Notebook: mutations in an antibody Fv against tubulin polymerization promoting protein

Target, tubulin polymerization promoting protein from Clupeocephala (possibly one domain of it): MLYFSLLTALEEAFRRFAIHGDTRATGKEMHGKNWSKLCKDCGVIDGKSITLTDVDIVFSKVKKKSARNITYDEFKTALAELARKKYKDKTGEERLRN

Starting antibody Fv, VH and VL, each chain numbered sequentially: VH: QVQLQESGPGLVAPSQSLSITCTVSGFSLTDSGINWVRQPPGKGLEWLGMINFGGDTGYNSALKSRLSISKDNSKSQVFLKMNSLHTDDTARYYCARGFISSFAYWGQGTTLTVSS VL: DIVLTQSPASLSASVGETVTITCRASGNIDDVLAWYQQKQGKSPQLLVYYADMLEDGVPSRFSGSGSGTQYSLKINSLQPEDFGSYYCQHIDDFSSTFGGGTKLEIK

Every structure and every binding outcome described here was computed; none was measured.

1. The first mutant carried light-chain D30K, in CDR-L1. The original D30 made a salt bridge with the target's R68 and packed against it, while its backbone hydrogen-bonded to the target's H31. The mutation was expected to hurt binding badly, and the starting design remained the working design. The model could not place K30 with any confidence, so its new contacts are unknown. The likely reason is charge: a lysine would have brought a positive group toward R68, which is also positive, where an aspartate had offered attraction.

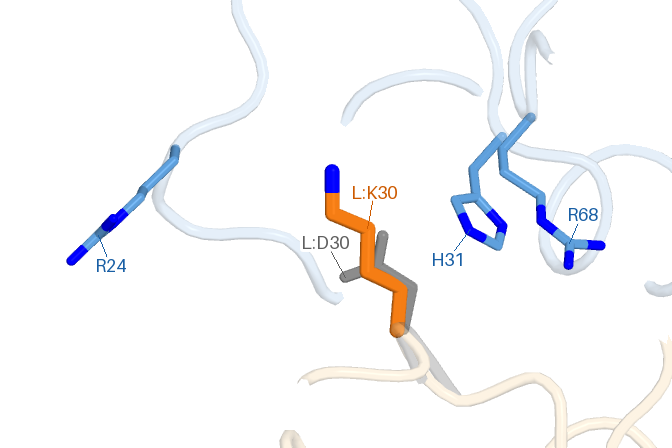
Light-chain D30K near the target's R24, H31 and R68, with the old side chain in gray, the new one in orange and the target's residues in blue. Only one of the repeated predictions is pictured each time, with dashes for its possible hydrogen bonds; the text goes by what most predictions agree on, which may be fewer bonds.

2. The same light-chain position was then changed to glutamate, D30E, again starting from a D30 that paired with the target's R68 and reached H31 through its backbone. Predicted binding was about level with the working design, which stayed unchanged. E30 kept the salt bridge and the packing on R68, kept the backbone hydrogen bond to H31, and added a side-chain hydrogen bond and packing on H31. Both residues are acidic, which probably explains why so little changed; the extra contacts with H31 brought no visible gain.

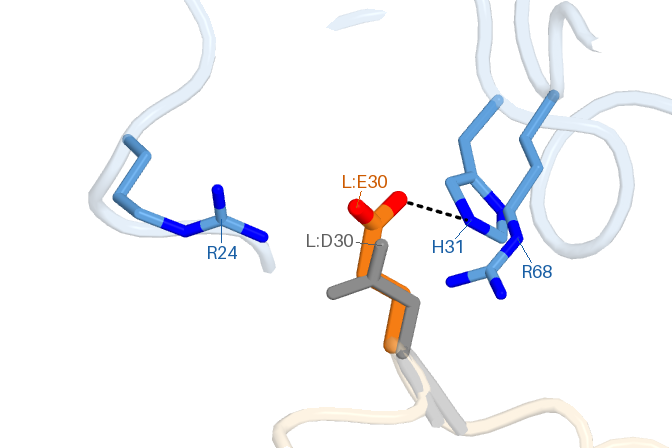
Light-chain D30E beside the target's R24, H31 and R68.

3. This mutant combined four mutations: heavy-chain G33H in CDR-H1, light-chain D31Y in CDR-L1, and light-chain M53D and L54Y in CDR-L2. Heavy-chain G33 had no steady contact with the target. Light-chain D31 formed a salt bridge with the target's K33, M53 packed on K33, S36 and K37, and L54 gave a backbone hydrogen bond to K40. Predicted binding was stronger, and all four mutations were carried into the working design. H33 now packed on the target's I57 and hydrogen-bonded to S60. Y31 packed on K33, D53 took up a salt bridge with that same lysine, and Y54 kept the backbone bond to K40. One plausible contribution is the new negative charge at D53 facing K33, but the four were tested together and none can be credited alone.

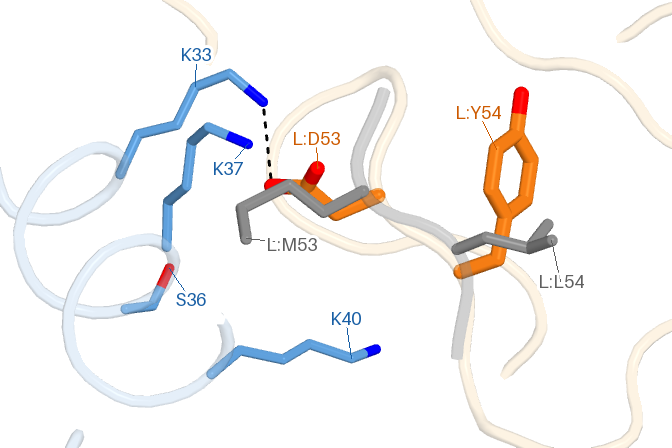
Light-chain M53D and L54Y near the target's K33, S36, K37 and K40.

4. Next came heavy-chain D56N in CDR-H2. This D56 belongs to the antibody, not to be confused with the target's own D56, and it had no steady contact with the target. The mutation was expected neither to help nor to hurt, so the working design was kept. N56 also made no steady contact. Elsewhere, the backbone of light-chain N28 gained a hydrogen bond to the target's R68, and heavy-chain D31 no longer sat close to the like-charged E81. A side chain that does not touch the target probably has little direct say in binding, whether charged or neutral.

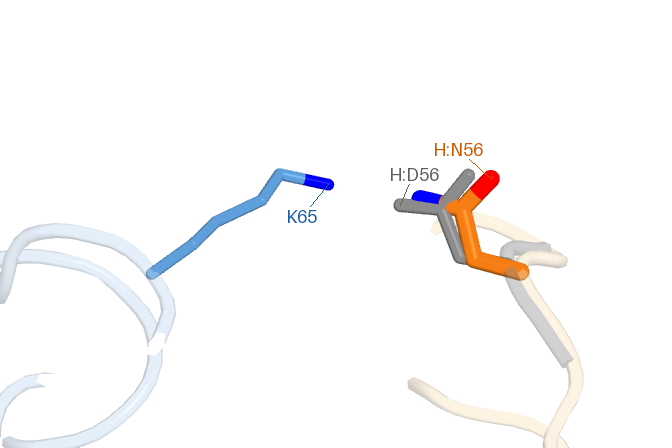
Heavy-chain D56N, with the target's K65 drawn.

5. Four mutations arrived together: heavy-chain I100H in CDR-H3, light-chain Y50W and D56W in CDR-L2, and light-chain D92W in CDR-L3. I100 had a backbone hydrogen bond to the target's D56. Light-chain Y50 packed on H31, G32, K33 and S36 and also held K33 through its backbone; light-chain D56 paired with K40, and D92 with R68. Predicted binding was far weaker, and the working design stood. None of the four new residues could be placed confidently. Replacing two acids with neutral tryptophans would have removed two attractions to basic target residues, a likely part of the loss, though the share of each mutation is unknown.

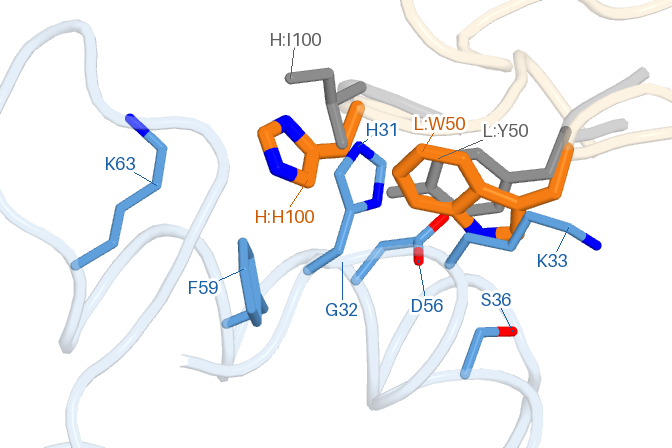
Light-chain Y50W and heavy-chain I100H, with the target's H31, G32, K33, S36, D56, F59 and K63.

6. Two light-chain mutations followed, E55Y in CDR-L2 and F94E in CDR-L3. Neither E55 nor F94 had a steady contact with the target. The pair was expected to help, and both mutations joined the working design. Y55 packed on the target's L52, and E94 formed a salt bridge with K65. Heavy-chain I100 also settled against D56, F59 and S60, while heavy-chain H33 lost its hydrogen bond to S60. The likely reason is that two idle positions gained suitable partners, an aromatic ring against a greasy leucine and an acid against a lysine; their separate effects were not resolved.

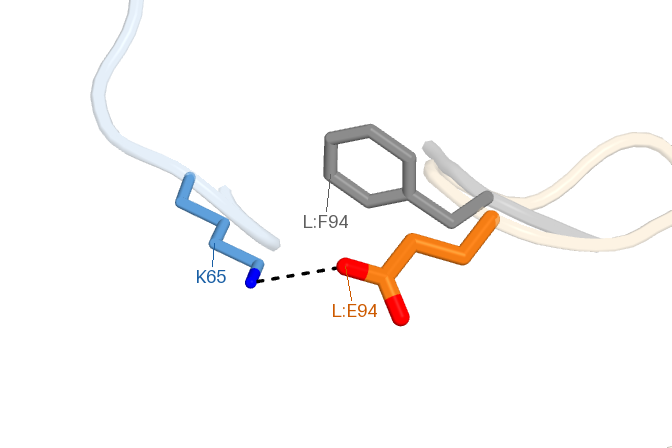
Light-chain F94E and the target's K65.

7. A single methyl group was added by heavy-chain G98A, in CDR-H3. G98 itself made only a marginal contact with the target's T53. Predicted binding fell sharply, and the mutation was not kept. The model gave no trustworthy placement for A98. The lost contact was too small to explain the result; perhaps this spot in the loop had no room for even a small side chain, or needed glycine's flexibility.

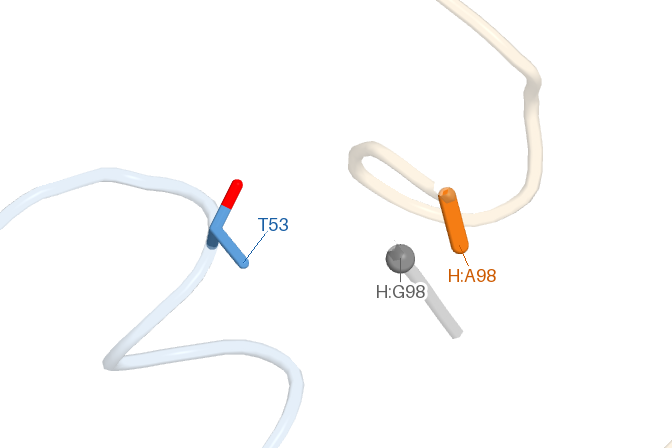
Heavy-chain G98A at the target's T53.

8. This mutant joined heavy-chain D31P (CDR-H1) and I100P (CDR-H3) with light-chain Y31R (CDR-L1) and D93G (CDR-L3). Heavy-chain D31 had a salt bridge with the target's K61, and I100 packed on D56, F59, S60 and K63. Light-chain Y31 packed on K33; light-chain D93 paired with K63 and hydrogen-bonded to the backbone of S66. The set was expected to hurt severely, leaving the working design as it was. No new residue had a reliable position. Two acids facing lysines were gone and an arginine had been placed near K33, so weaker charge attraction is a reasonable inference, without assigning blame to any one mutation.

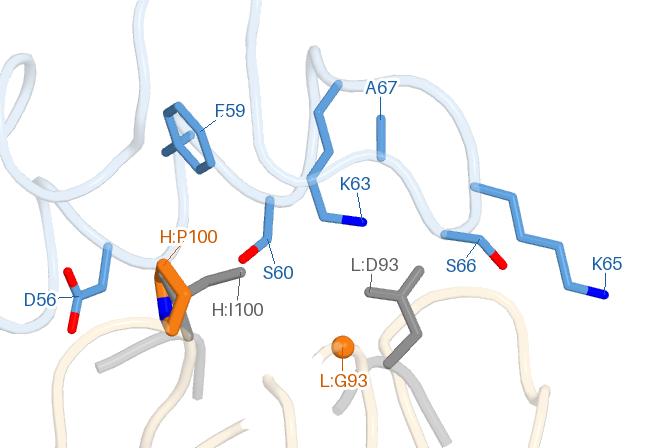
Heavy-chain I100P and light-chain D93G, with the target's D56, F59, S60, K63, K65, S66 and A67.

9. Four milder substitutions were combined: heavy-chain F53L (CDR-H2) and I100L (CDR-H3), with light-chain D52N and D53E (both CDR-L2). F53 packed on the target's K61, I100 on D56, F59, S60 and K63, and both light-chain acids paired with K33. Despite the similar side chains, predicted binding was much weaker, and the working design was retained. The antibody shifted on the target. L53 only grazed I57, L100 moved to L52 and D56, N52 kept just a hydrogen bond to K33, and E53 preserved its salt bridge. Heavy-chain R97 lost both its packing on T53 and its salt bridge with D54, which may account for part of the drop.

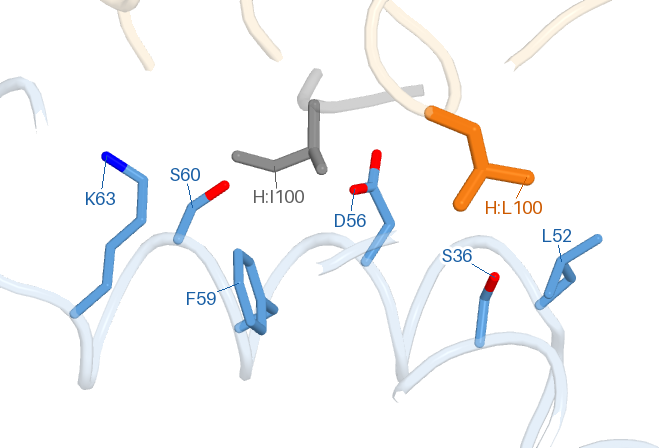
Heavy-chain I100L near the target's S36, L52, D56, F59, S60 and K63.

10. The next four were heavy-chain H33F (CDR-H1) and F99S (CDR-H3), and light-chain Y31D (CDR-L1) and E94Y (CDR-L3). H33 packed on the target's I57, F99 on S60 and Y31 on K33, while E94 held K65 by a salt bridge. Overall, predicted binding was unchanged, and none of the mutations was adopted. F33 packed on I57 and S60, and S99 hydrogen-bonded to the target's D56 and packed on it. D31 scarcely met K33, and Y94 packed on K65 without a charge pair. Gains and losses may have offset one another, but this mutant could not separate them.

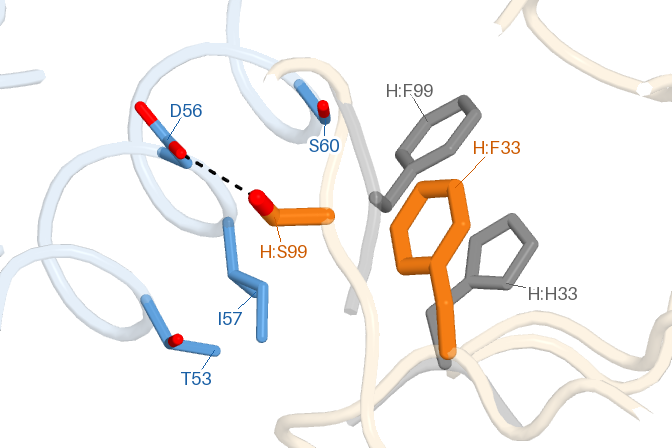
Heavy-chain F99S and H33F, with the target's T53, D56, I57 and S60.

11. Here heavy-chain F99W (CDR-H3) was joined by light-chain Y49N (framework), D92P and D93F (both CDR-L3). F99 packed on the target's S60 and Y49 on L52; D92 paired with R68, and D93 with K63 while also bonding to the backbone of S66. Predicted binding was weaker, so the working design did not change. W99 made only slight contact with D56, N49 still packed on L52, and P92 had no steady partner. F93 packed on S66, A67 and R68. Those new contacts did not make up the deficit, probably in part because two acids facing basic residues had been lost.

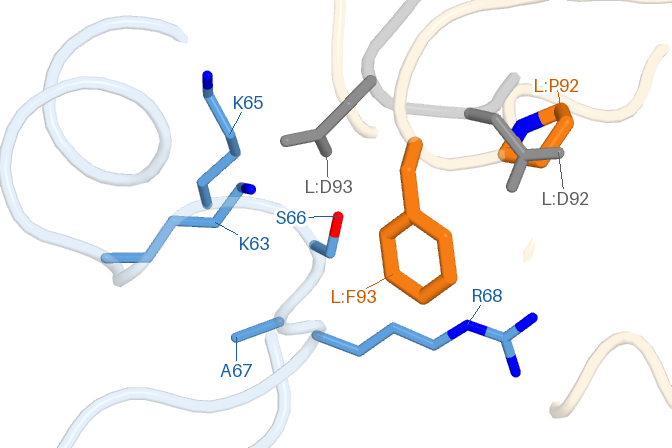
Light-chain D93F and D92P beside the target's K63, K65, S66, A67 and R68.

12. Heavy-chain F53V, in CDR-H2, was tested alone. F53 packed on the target's K61. The mutation was expected to hurt, and F53 was kept. V53 lost K61 and only brushed I57, while heavy-chain I100 gave up its packing on F59 and K63. Valine is smaller and has no aromatic ring, so it probably could not cover the same surface.

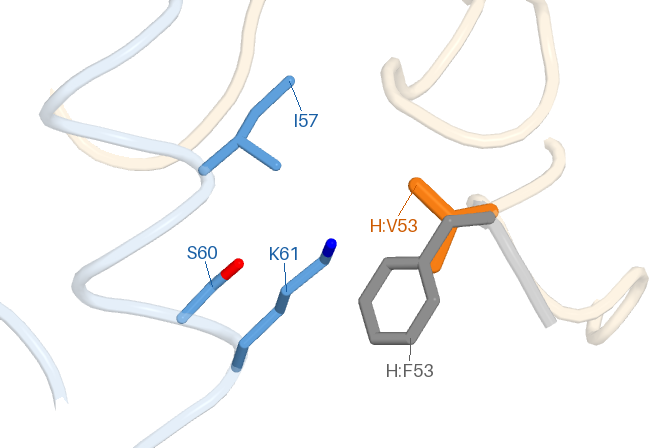
Heavy-chain F53V, with the target's I57, S60 and K61.

13. The light-chain framework mutation Y49W exchanged one aromatic residue for a larger one. Y49 packed on the target's L52. Binding was predicted to be far weaker, and the working design kept its tyrosine. W49 still packed on L52 and added K40, yet heavy-chain I100 lost its packing on S60 and K63. Tryptophan's extra bulk may have disturbed the fit, although the contacts do not fully explain so large a drop.

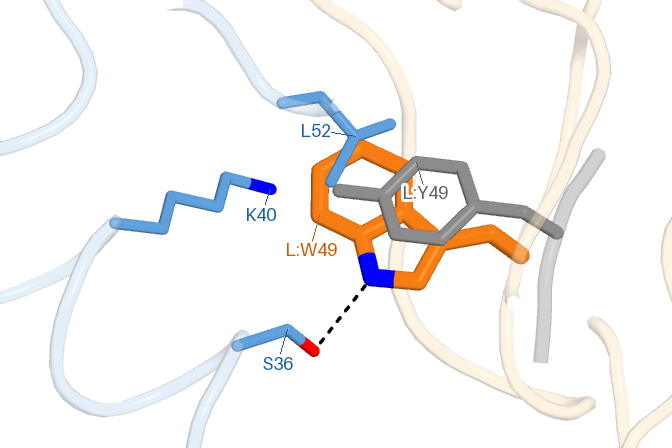
Light-chain Y49W and the target's S36, K40 and L52.

14. Light-chain D93N, in CDR-L3, removed a charge with almost no change in size. D93 made a salt bridge with the target's K63 and hydrogen-bonded to the backbone of S66. Predicted binding was weaker; D93 stayed. N93 hydrogen-bonded to K63 and to the backbone of K65, and packed on K65 and S66. With so many contacts still present, the missing negative charge is the likeliest cause.

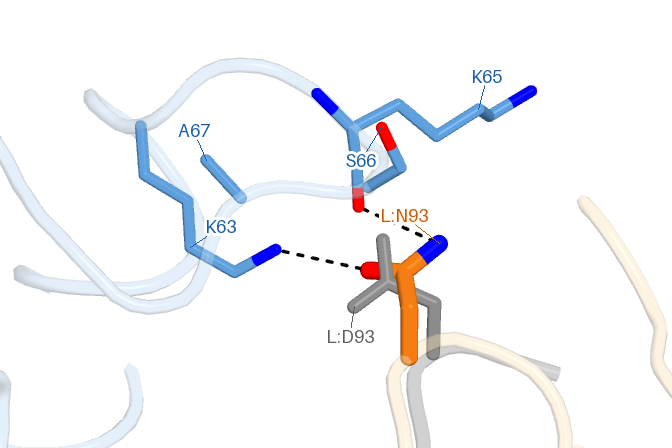
Light-chain D93N near the target's K63, K65, S66 and A67.

15. Heavy-chain F99S, already seen in mutant 10, was now tried by itself in CDR-H3. F99 packed on the target's S60. Alone, the mutation was expected to help, and S99 entered the working design. It hydrogen-bonded to the target's D56 and packed on it. The backbone of heavy-chain T30 gained a bond to K61, and F53 added packing on S60, while I100 lost S60 and K63. A small polar residue probably suited the acidic D56 better than a greasy ring did. In mutant 10, the three companion mutations had presumably cancelled this benefit between them.

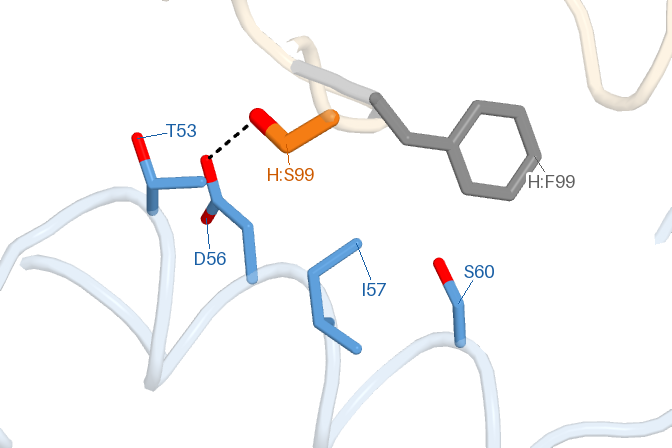
Heavy-chain F99S, with the target's T53, D56, I57 and S60.

16. Heavy-chain R97S (CDR-H3) was paired with light-chain Y49V (framework). R97 packed on the target's T53 and made a salt bridge with D54; Y49 packed on L52. Together they were expected to hurt greatly, and neither was accepted. S97 barely reached T53, while V49 still packed on L52. Heavy-chain S99 also lost its hydrogen bond to D56. Losing the positive charge opposite D54 probably mattered, but the effect of Y49V was not isolated.

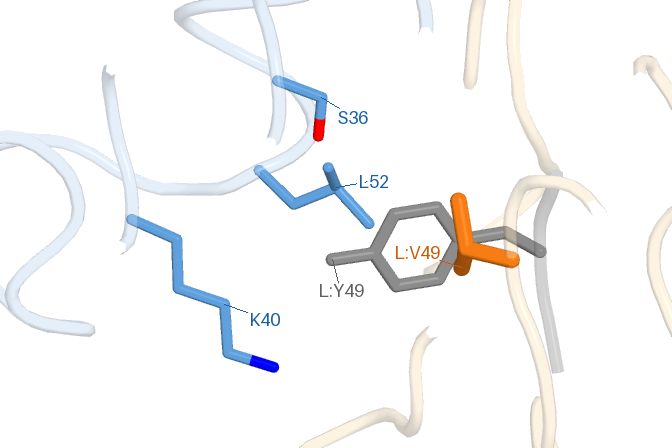
Light-chain Y49V beside the target's S36, K40 and L52.

The overall best was therefore mutant 15. It carried heavy-chain G33H and F99S with light-chain D31Y, M53D, L54Y, E55Y and F94E, and its predicted binding was far stronger than the starting design's. Confidence in its modelled interface was only moderate.

Final design, VH and VL: VH: QVQLQESGPGLVAPSQSLSITCTVSGFSLTDSHINWVRQPPGKGLEWLGMINFGGDTGYNSALKSRLSISKDNSKSQVFLKMNSLHTDDTARYYCARGSISSFAYWGQGTTLTVSS VL: DIVLTQSPASLSASVGETVTITCRASGNIDYVLAWYQQKQGKSPQLLVYYADDYYDGVPSRFSGSGSGTQYSLKINSLQPEDFGSYYCQHIDDESSTFGGGTKLEIK

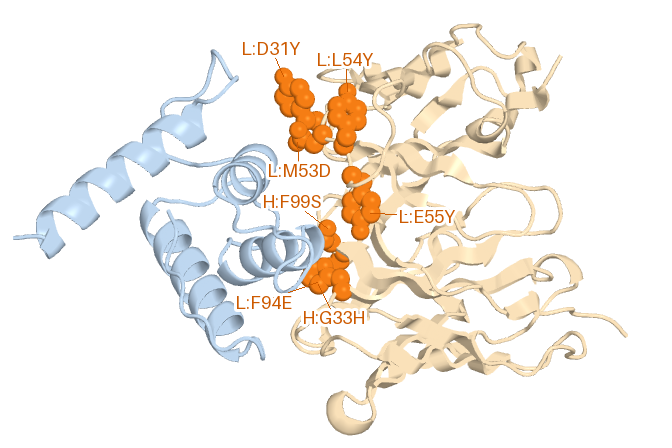
The whole final complex, with the target in pale blue, the binder in pale orange and the side chains that differ from the start as orange spheres.

What this target wants from a binder

The predictions favored a light chain rich in acids, set against the target's basic residues. At light-chain position 30, an acid facing R68 was needed: glutamate served as well as aspartate, and lysine was strongly disfavored. Light-chain D93, facing K63, was best left alone, since even asparagine was expected to hurt. D52 and D53 against K33, D92 against R68 and E94 against K65 fit the same pattern, but were only tested alongside other mutations.

The heavy chain carried the complementary charge, with R97 meeting the target's D54; both mutants that lost this pairing fared far worse, though each held other changes. At position 99, a small polar serine beside the target's D56 was favored over phenylalanine. At position 53, phenylalanine was favored over valine, and G98 did not tolerate even alanine. Changes at I100 appeared only in mutants that fared far worse, always in company, so keeping isoleucine is the cautious choice.

Around the target's L52, aromatic side chains looked useful. Light-chain Y55 arrived in a favorable pair, and Y49 was favored over tryptophan, which shows that more bulk and more contacts are not automatically better. The predictions advise against placing positive charge near K33 or R68, neutralizing acids that face lysine or arginine, and crowding the tight turn at G98.